Q: Our target is the ribosomal processing cysteine protease Prp, from an unclassified member of the Bacillota. The most distinctive residue of the site is a cysteine on a helix, in the position this family uses for catalysis. The sequences, each numbered from its first residue, are these.

Target: MILVDVTFNSDEEIKKIEISGHANMADEGKDLVCAGCSTCFIGALNAIQDIDNFKVKVDKGLGFVEAKKNISNHDKIVLEVLLVQLKSIEYSYSQYLKINYIKEGTK

Starting binder, 81 residues: SNKKYIELFFGDVDPEALVELYEDILKFDPKQAKKAGLDLNIVLEVLEKDPIYIIALKTDPKNKEKLEKAIEKFKKDYKKS

Predicted starting complex, target first:
């Protein structure tokens, strides 16, 4: 299963989107969902105008984009588009993808 | 560059199936994007920069045409919602 953790700041704006998990190579349904998540994630990274305002990690089975501070309205909307795309995949492929919503500073 | 990110989460995937997944994404969410207040131009910018175009083109030009038609339909549906 692929897990998406979306962290919101105190203003209810997206602070971080983290995608993690393992696609079973023998399960084509999981591989398709992994591919869709990866291409959507890369699309968002390609669209970000001020990439230096983000902390980005891309590794096997783990990727995240995290706003440092003071990102532009354009780049805020790019993160919102990514979340909408991931929600669309979750709607159709809920057995392979789950999105968790986290407020920064909870606990 | 883009191949590095593509290897992040998956093995071999049928490029046609991936294009069909994007067609489903584009049908589901013009209303959700509009309800969220997302600027249509930024949505289109993200879609145009998505590596799916490179993947679709490398396999069969008709896959790129399918994706472009789905994006035009999304754009039309966004304006209606």
């Amino acid at each position: 299963m692929i897990l998406v953790d979306v962290t919101f700041n105190s203003d209810e704006e997206i602070k971080k989107i983290e995608i993690s998990g393992h696609a079973n190579m023998a399960d084509e349904g999981k591989d398709l969902v992994c591919a869709g998540c990866s291409t959507c994630f890369i699309g968002a990274l390609n669209a970000i105008q001020d990439i230096d305002n983000f902390k980005v990690k891309v590794d096997k089975g783990l990727g995240f984009v995290e706003a440092k501070k003071n990102i532009s309205n354009h780049d805020k909307i790019v993160l919102e588009v990514l979340l909408v795309q991931l929600k669309s995949i979750e709607y159709s492929y809920s057995q392979y993808l789950k999105i968790n919503y986290i407020k920064e500073g909870t606990k | 560059s883009n191949k590095k990110y593509i290897e992040l989460f998956f093995g071999d995937v049928d490029p046609e199936a991936l294009v069909e997944l994007y067609e489903d994404i584009l049908k589901f969410d013009p209303k959700q994007a509009k309800k969220a207040g997302l600027d249509l131009n930024i949505v289109l910018e993200v879609l145009e920069k998505d590596p799916i175009y490179i993947i679709a083109l490398k396999t069969d030009p008709k896959n790129k045409e399918k994706l472009e038609k789905a994006i035009e339909k999304f754009k039309k549906d966004y304006k209606k919602s």

Which cysteine is it, and what surrounds it?

A: It is Cys34 of the target. In the modelled complex, the binder's Phe9 and Phe10 lie against it. Around it are greasy target residues such as Leu32, Ala35 and Ile42, and further helices supply His74, Val81, Val84 and Tyr91. Every structure here, and every verdict of better, worse or unchanged, is a computer's estimate and not a laboratory measurement. The template is the best design so far, and each round is compared with it.

Q: The first round is D29R/K49Y. Position 29 is on the binder's helix 1 and position 49 on helix 2. What happens?

A: The pair ranks far worse, so the template stays as it is. Asp29 packs on the target's Val84 and hydrogen-bonds to Ser88; Arg29 packs on Gln85 instead. Tyr49 keeps what Lys49 has, a backbone hydrogen bond to Asn46 and packing on Asn46 and Ala47. Losing the Ser88 bond may hurt, but the two changes arrive together and neither can be blamed alone.

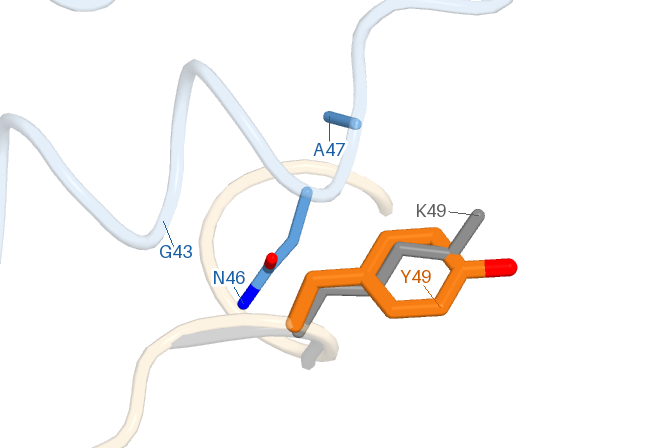
K49Y beside the target's Gly43, Asn46 and Ala47, with the old side chain gray, the new one orange and the target blue. The close-ups each come from a single predicted structure, whose polar contacts are dashed; the text goes by what most predictions agree on, which may be fewer bonds.

Q: Now K49N alone, which swaps a long, charged side chain for a short, polar one.

A: It ranks worse, and Lys49 stays. Asn49 still makes the backbone hydrogen bond to the target's Asn46 and packs on it, but no longer packs on Ala47, plausibly because it is shorter. Elsewhere, the binder's Tyr22 loses its packing on Thr39 and Cys40 and its hydrogen bond to the backbone of Cys40.

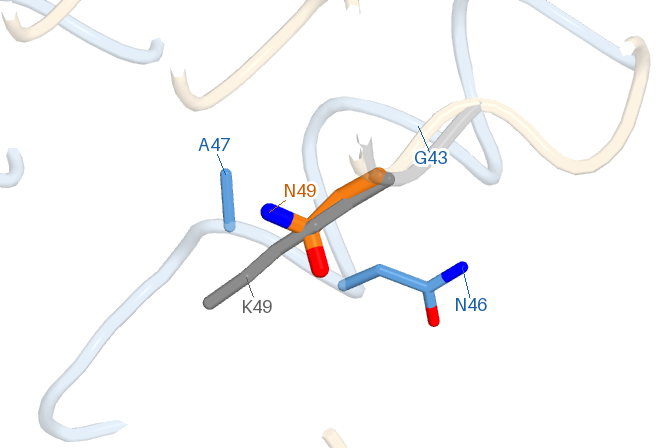
K49N, drawn with the target's Gly43, Asn46 and Ala47.

Q: K49R keeps the positive charge and a long side chain. Does that do any better against the template?

A: No, this one also ranks worse and is not carried forward. Arg49 retains every contact Lys49 makes with the target's Asn46 and Ala47. The visible losses are at the binder's Tyr22, which gives up both of its hydrogen bonds, to Thr39 and to the backbone of Cys40, and its packing on Thr39. Charge alone evidently doesn't make a side chain equivalent here, and the local contacts don't say why.

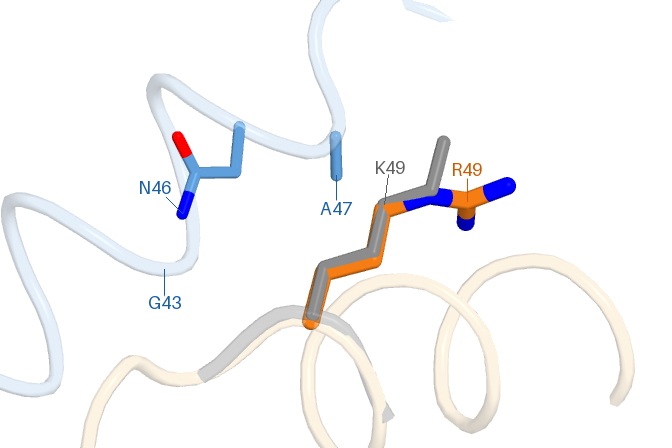
K49R, drawn with the target's Gly43, Asn46 and Ala47.

Q: Next is E45Y, also on helix 2, trading an acid for a large aromatic.

A: Tyr45 ranks far worse, so Glu45 remains. Glu45 hydrogen-bonds to the target's His74. Tyr45 packs on His74 and Ala47 but has no such bond, and the binder's Tyr22 again loses its hydrogen bonds to Thr39 and the Cys40 backbone. A likely reason is that an acid suits a histidine better than an aromatic surface does.

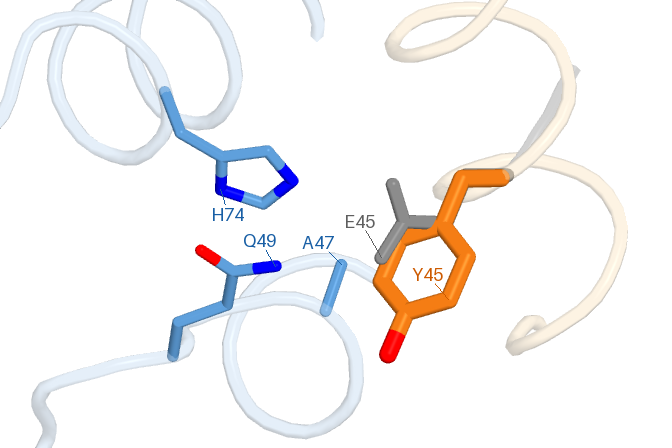
E45Y, drawn with the target's Ala47, Gln49 and His74.

Q: I55H puts a polar ring in place of a greasy side chain on helix 3. How does it fare?

A: Histidine ranks worse here, and the template is unchanged. Ile55 only grazes the target's Thr39, and His55 has no lasting contact. Other binder residues shift both ways: Leu21 gains Gly36, Asp24 a hydrogen bond to Tyr93 and Ile25 Cys40, while Val13 loses Ala35 and Leu18 loses Leu32 and Ala35. The lost greasy contacts may outweigh the gains, though so mixed a picture settles little.

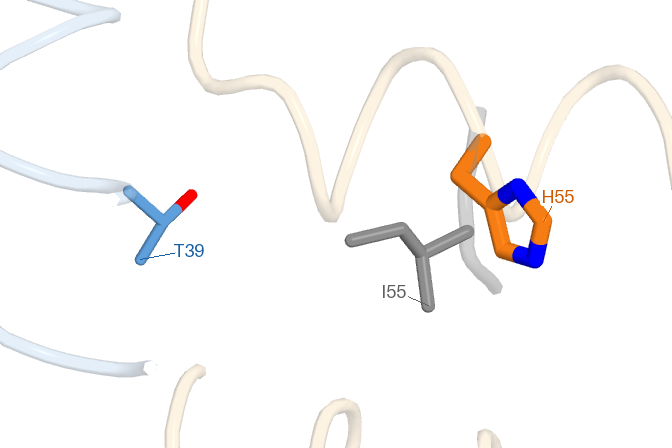
I55H, drawn with the target's Thr39.

Q: Then L21F/L47D. Leu21 is on helix 1 and Leu47 on helix 2; one becomes aromatic, the other acidic.

A: Together they rank far worse, and neither is kept. In the template, Leu21 packs on the target's Leu32 and Tyr93, while Leu47 makes only slight contact with Gln85. With both changes, the prediction no longer settles on a reliable placement of the binder, so there are no new contacts to read. An acid replacing a greasy residue is a plausible problem, as is the bulkier ring, but the pair can't be separated.

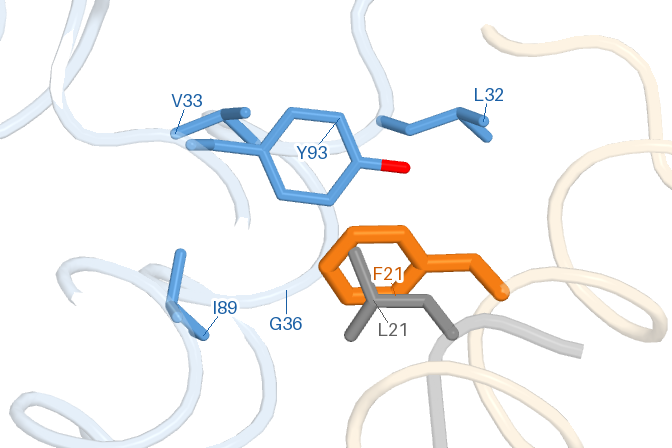
L21F, drawn with the target's Leu32, Val33, Gly36, Ile89 and Tyr93.

Q: Y22Q/D29S changes two positions on helix 1, with a smaller polar side chain at each.

A: The pair ranks better and becomes the new template. That is surprising from the contacts. Tyr22 gives up its hydrogen bonds to the target's Thr39 and the Cys40 backbone, leaving Gln22 with only light touches there. Asp29 gives up its bond to Ser88, and Ser29 just brushes Val84 and Ser88. The one gain is the binder's Gln32 packing on Val84. The contacts don't explain the improvement, and credit can't be divided between the two.

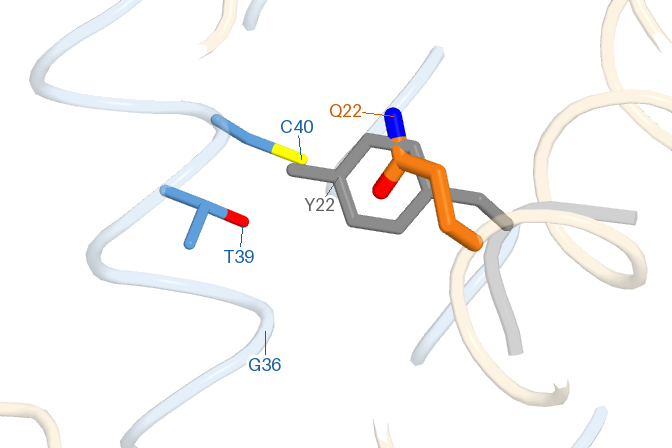
Y22Q, drawn with the target's Gly36, Thr39 and Cys40.

Q: With Gln22 and Ser29 in place, L8M comes up, in the loop near the start of the binder.

A: It ranks about the same, so Leu8 stays. Leu8 lies loosely near the target's Val58, Asp59 and Lys60, whereas Met8 packs on Val58 and Asp59. Methionine is longer and more flexible, which may let it reach them, but the added contact at this edge brings no predicted benefit.

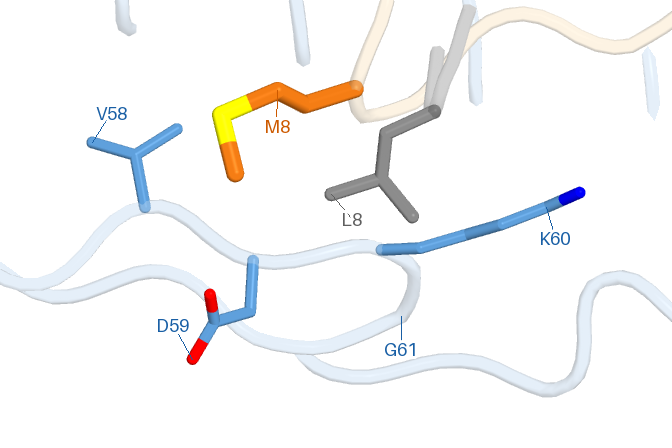
L8M, drawn with the target's Val58, Asp59, Lys60 and Gly61.

Q: P51F replaces the proline on helix 3 with a much larger aromatic. Is there room?

A: Apparently not: the variant ranks far worse, and Pro51 is kept. Pro51 packs on the target's Thr39 and Ile42, while Phe51 finds no lasting contact. The disturbance spreads, as the binder's Val13 loses Asp31, Leu18 loses Leu32, and Lys49 loses its backbone hydrogen bond to Asn46. Lys49 does gain Gly43, and Asp50 a hydrogen bond to Gln85. The likeliest reason is sheer size.

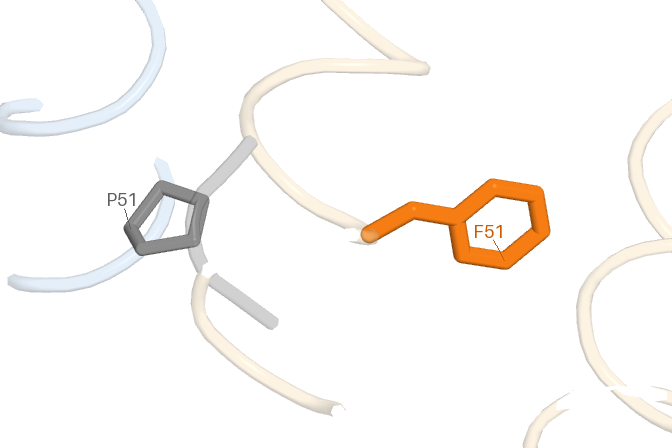
P51F, with the old binder laid onto the new pose and no target residue close enough to be drawn.

Q: E45L/D50E returns to position 45, now with a greasy side chain, and lengthens the acid in the loop after helix 2.

A: This ranks far worse, leaving the template alone. In the template, Glu45 hydrogen-bonds to the target's His74 and Asp50 packs on Thr39. The changed binder has no dependable predicted placement, so its contacts can't be compared. Leucine can't replace the hydrogen bond to His74, which may matter, but D50E could contribute too.

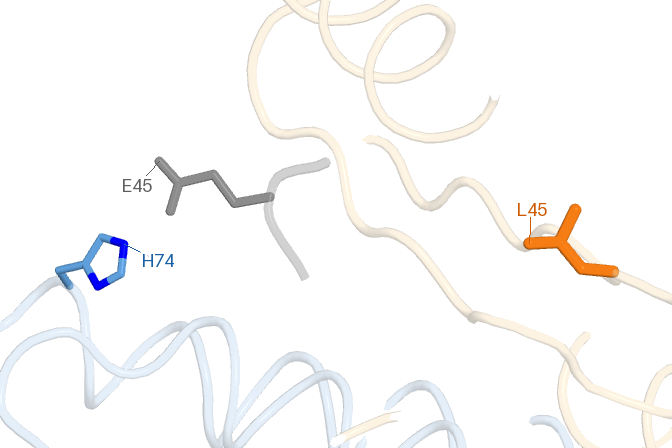
E45L, with the variant laid onto the earlier design's pose and the target's His74 drawn.

Q: L21V trims the helix 1 leucine slightly and keeps it greasy.

A: Even that ranks worse, so Leu21 stays. Val21 holds on to the target's Leu32 and picks up Gly36, but loses Tyr93. Among its neighbors, Val13 loses Asp31 and Leu32 and Leu18 loses Leu32, while Phe10 gains Ser38 and Asp24 a hydrogen bond to Tyr93. Valine's smaller size probably leaves this patch less well filled.

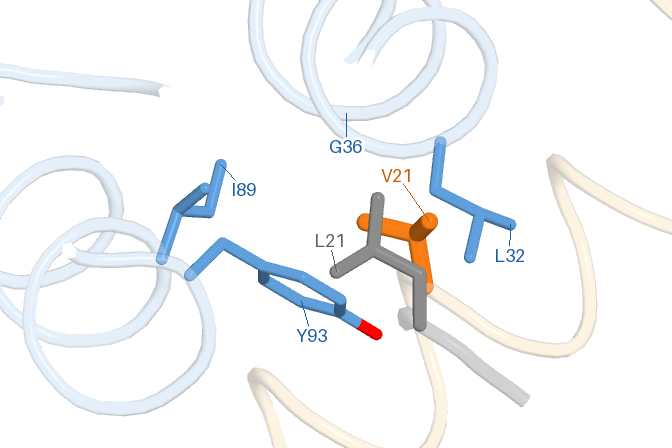
L21V, drawn with the target's Leu32, Gly36, Ile89 and Tyr93.

Q: A33V goes the other way, adding bulk near the end of helix 1.

A: There is no real change in rank, and Ala33 is retained. Ala33 scarcely reaches the target's Val84; Val33 packs on it. Greasy against greasy is a sensible match, yet this small extension doesn't move the prediction.

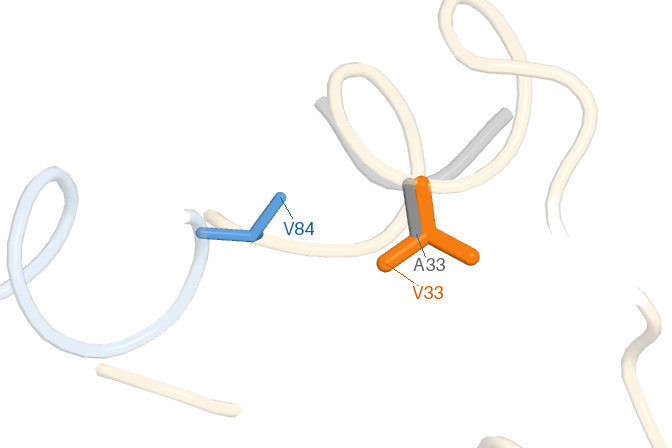
A33V, drawn with the target's Val84.

Q: V13Y/L18N alters a loop residue and a helix 1 residue, making both more polar.

A: The double change ranks worse and is dropped. Val13 packs on the target's Asp31, Leu32 and Ala35, but Tyr13 has no lasting contact. Leu18 packs on Leu32 and Ala35, and Asn18 keeps only Ala35. The binder's Leu21 gains Gly36, which doesn't make up for it. Polar groups probably suit the greasy Leu32 and Ala35 poorly, though the round can't say which change costs more.

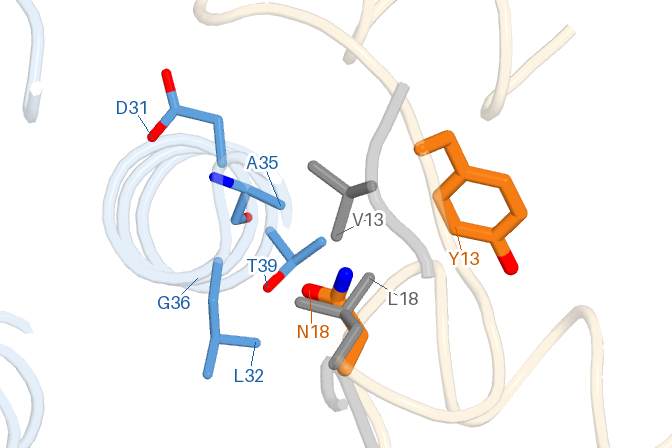
L18N and V13Y, drawn with the target's Asp31, Leu32, Ala35, Gly36 and Thr39.

Q: E45A simply cuts back the acid on helix 2.

A: That ranks far worse, and Glu45 survives again. The hydrogen bond to the target's His74 can't be made by alanine, and the prediction loses any trustworthy placement of the binder. Here the change stands alone, as E45Y did, so the loss belongs to this position. Both fit the inference that the acid itself matters.

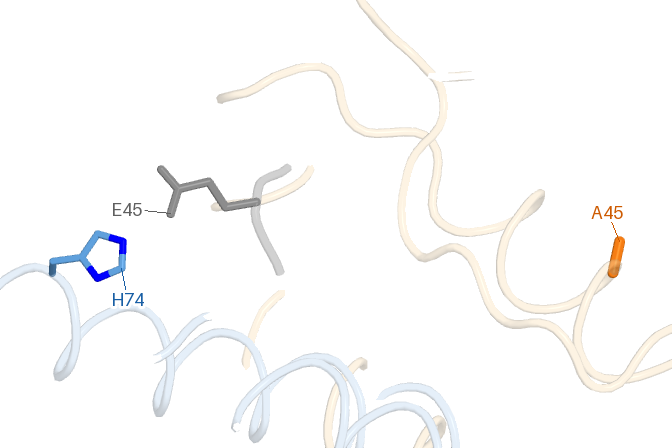
E45A, with the variant laid onto the earlier design's pose and the target's His74 drawn.

Q: F28L swaps an aromatic for a smaller greasy side chain on helix 1.

A: Leu28 ranks better and joins the template. It packs on the target's Ser88 and Tyr91 just as Phe28 does, and the only listed difference is a loss, the binder's Tyr5 leaving Val58. So the contacts don't account for the gain; they show only that an aromatic isn't needed to cover this spot.

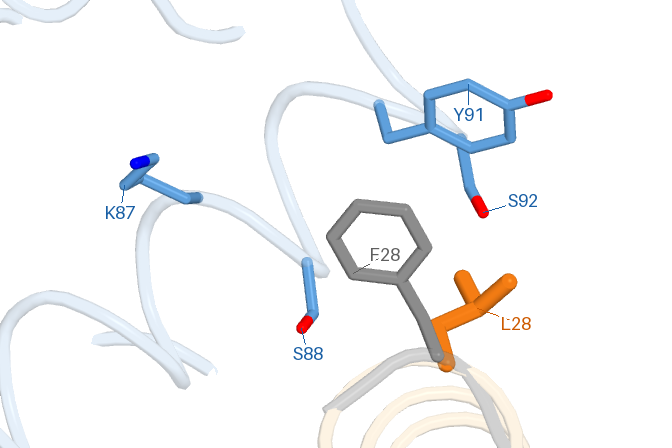
F28L, drawn with the target's Lys87, Ser88, Tyr91 and Ser92.

Q: K49Y now appears by itself, on a template with Gln22, Leu28 and Ser29.

A: Alone, it ranks far worse, and Lys49 stays. Tyr49 again keeps the backbone hydrogen bond to the target's Asn46 and the packing on Asn46 and Ala47. This shows that K49Y is harmful without D29R, at least on this template. The contacts don't reveal the cause.

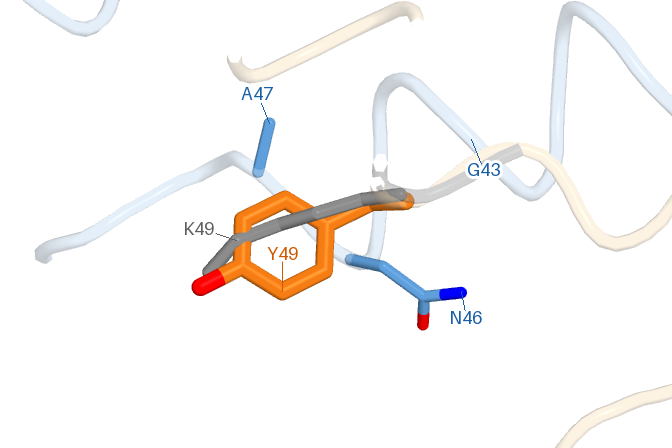
K49Y on the newer template, drawn with the target's Gly43, Asn46 and Ala47.

Q: A33M puts a long, flexible, greasy side chain where valine was tried.

A: Methionine ranks better and is carried forward. Ala33 barely meets the target's Val84, while Met33 packs on both Val84 and Val81, and the binder's Leu21 gains Gly36. Its extra length probably lets it cover a second valine, which Val33 did not do.

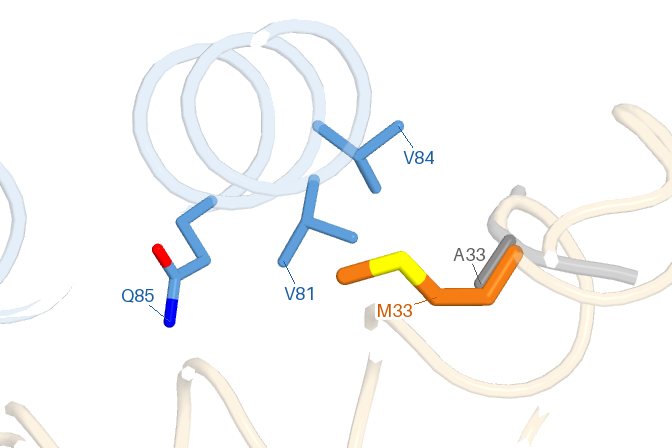
A33M, drawn with the target's Val81, Val84 and Gln85.

Q: L8A/D24H shortens the loop residue and replaces an acid on helix 1 with histidine.

A: It ranks about the same, so Met33 remains the latest addition. Neither Leu8 nor Ala8 holds a lasting contact. His24 gains a hydrogen bond to the target's Ser92 and packs on it, where Asp24 only skims Tyr93, and the binder's Asp12 gains Met25. Against that, Leu21 loses Gly36 and Ile89, and Leu28 loses Tyr91. Gains and losses may cancel, but the pair hides any separate effects.

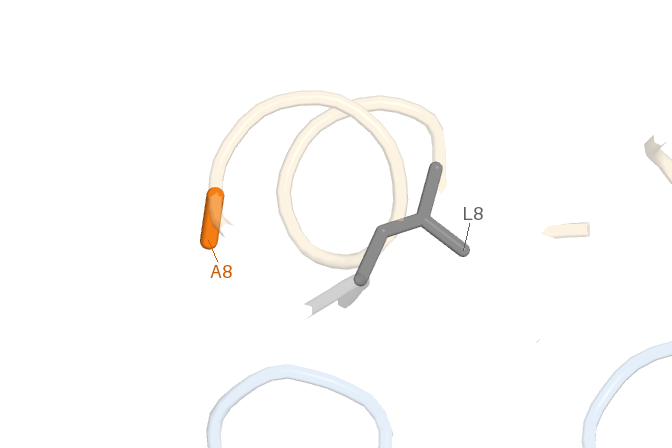
L8A, with the old binder laid onto the new pose and no target residue close enough to be drawn.

Q: And V13L, a slightly larger greasy residue in the loop?

A: The rank hardly moves, and Val13 is kept. Val13 packs on the target's Asp31, Leu32 and Ala35; Leu13 packs only on Leu32. Staying greasy may be enough to hold the ranking, even with fewer contacts.

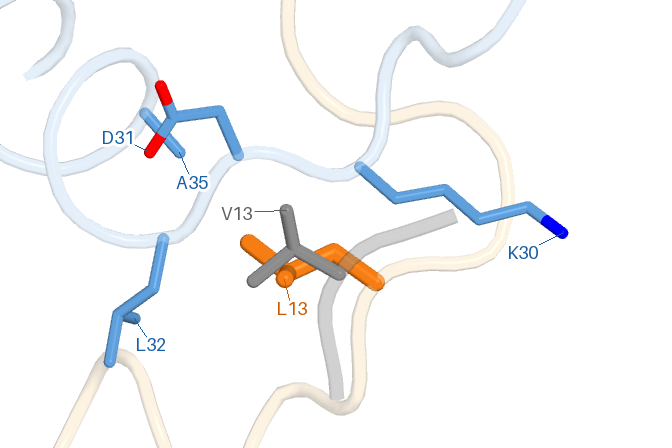
V13L, drawn with the target's Lys30, Asp31, Leu32 and Ala35.

Q: Which design finishes on top?

A: The one carrying Y22Q, D29S, F28L and A33M. It ranks far better than the starting design, and its predicted interface is confident. Whether it binds in reality is unknown.

Final binder: SNKKYIELFFGDVDPEALVELQEDILKLSPKQMKKAGLDLNIVLEVLEKDPIYIIALKTDPKNKEKLEKAIEKFKKDYKKS

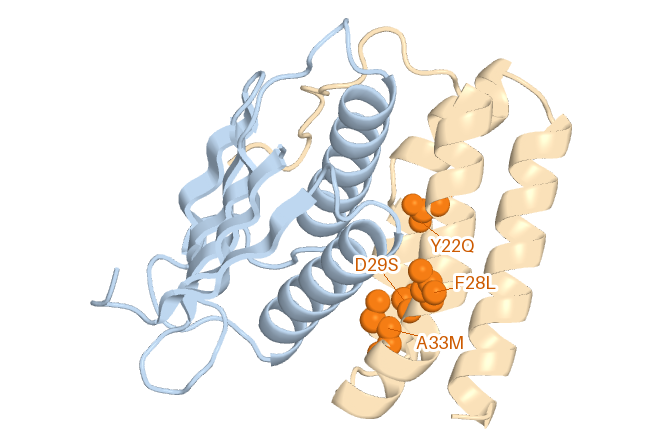
The whole final complex, target pale blue and binder pale orange, with the side chains that differ from the start as orange spheres.

Q: So what does this target want from a binder?

A: The predictions favor a greasy helix 1 face. Leu21 packs on the target's Leu32, Gly36, Ile89 and Tyr93, and trimming it to valine costs rank. Leu28 does better than phenylalanine against Ser88 and Tyr91. At 33, methionine spans Val81 and Val84 and helps, while valine changes little. Val13 and Leu18 cover Leu32 and Ala35; leucine is tolerated at 13, but making both positions more polar is unfavorable.

On helix 2, keep an acid at 45 for His74: tyrosine and alanine each rank far worse alone. Keep lysine at 49, where asparagine, arginine and tyrosine all lose rank, for reasons the contacts leave open. On helix 3, keep the compact Pro51 against Thr39 and Ile42 and avoid a bulky aromatic; a polar histidine at 55 is also disfavored.

Some advice stays tentative. Gln22 and Ser29 help as a pair, with unknown shares, and they warn that more hydrogen bonds need not mean a better predicted rank. Position 8 appears forgiving, since methionine alone, or alanine alongside D24H, leaves the rank about level.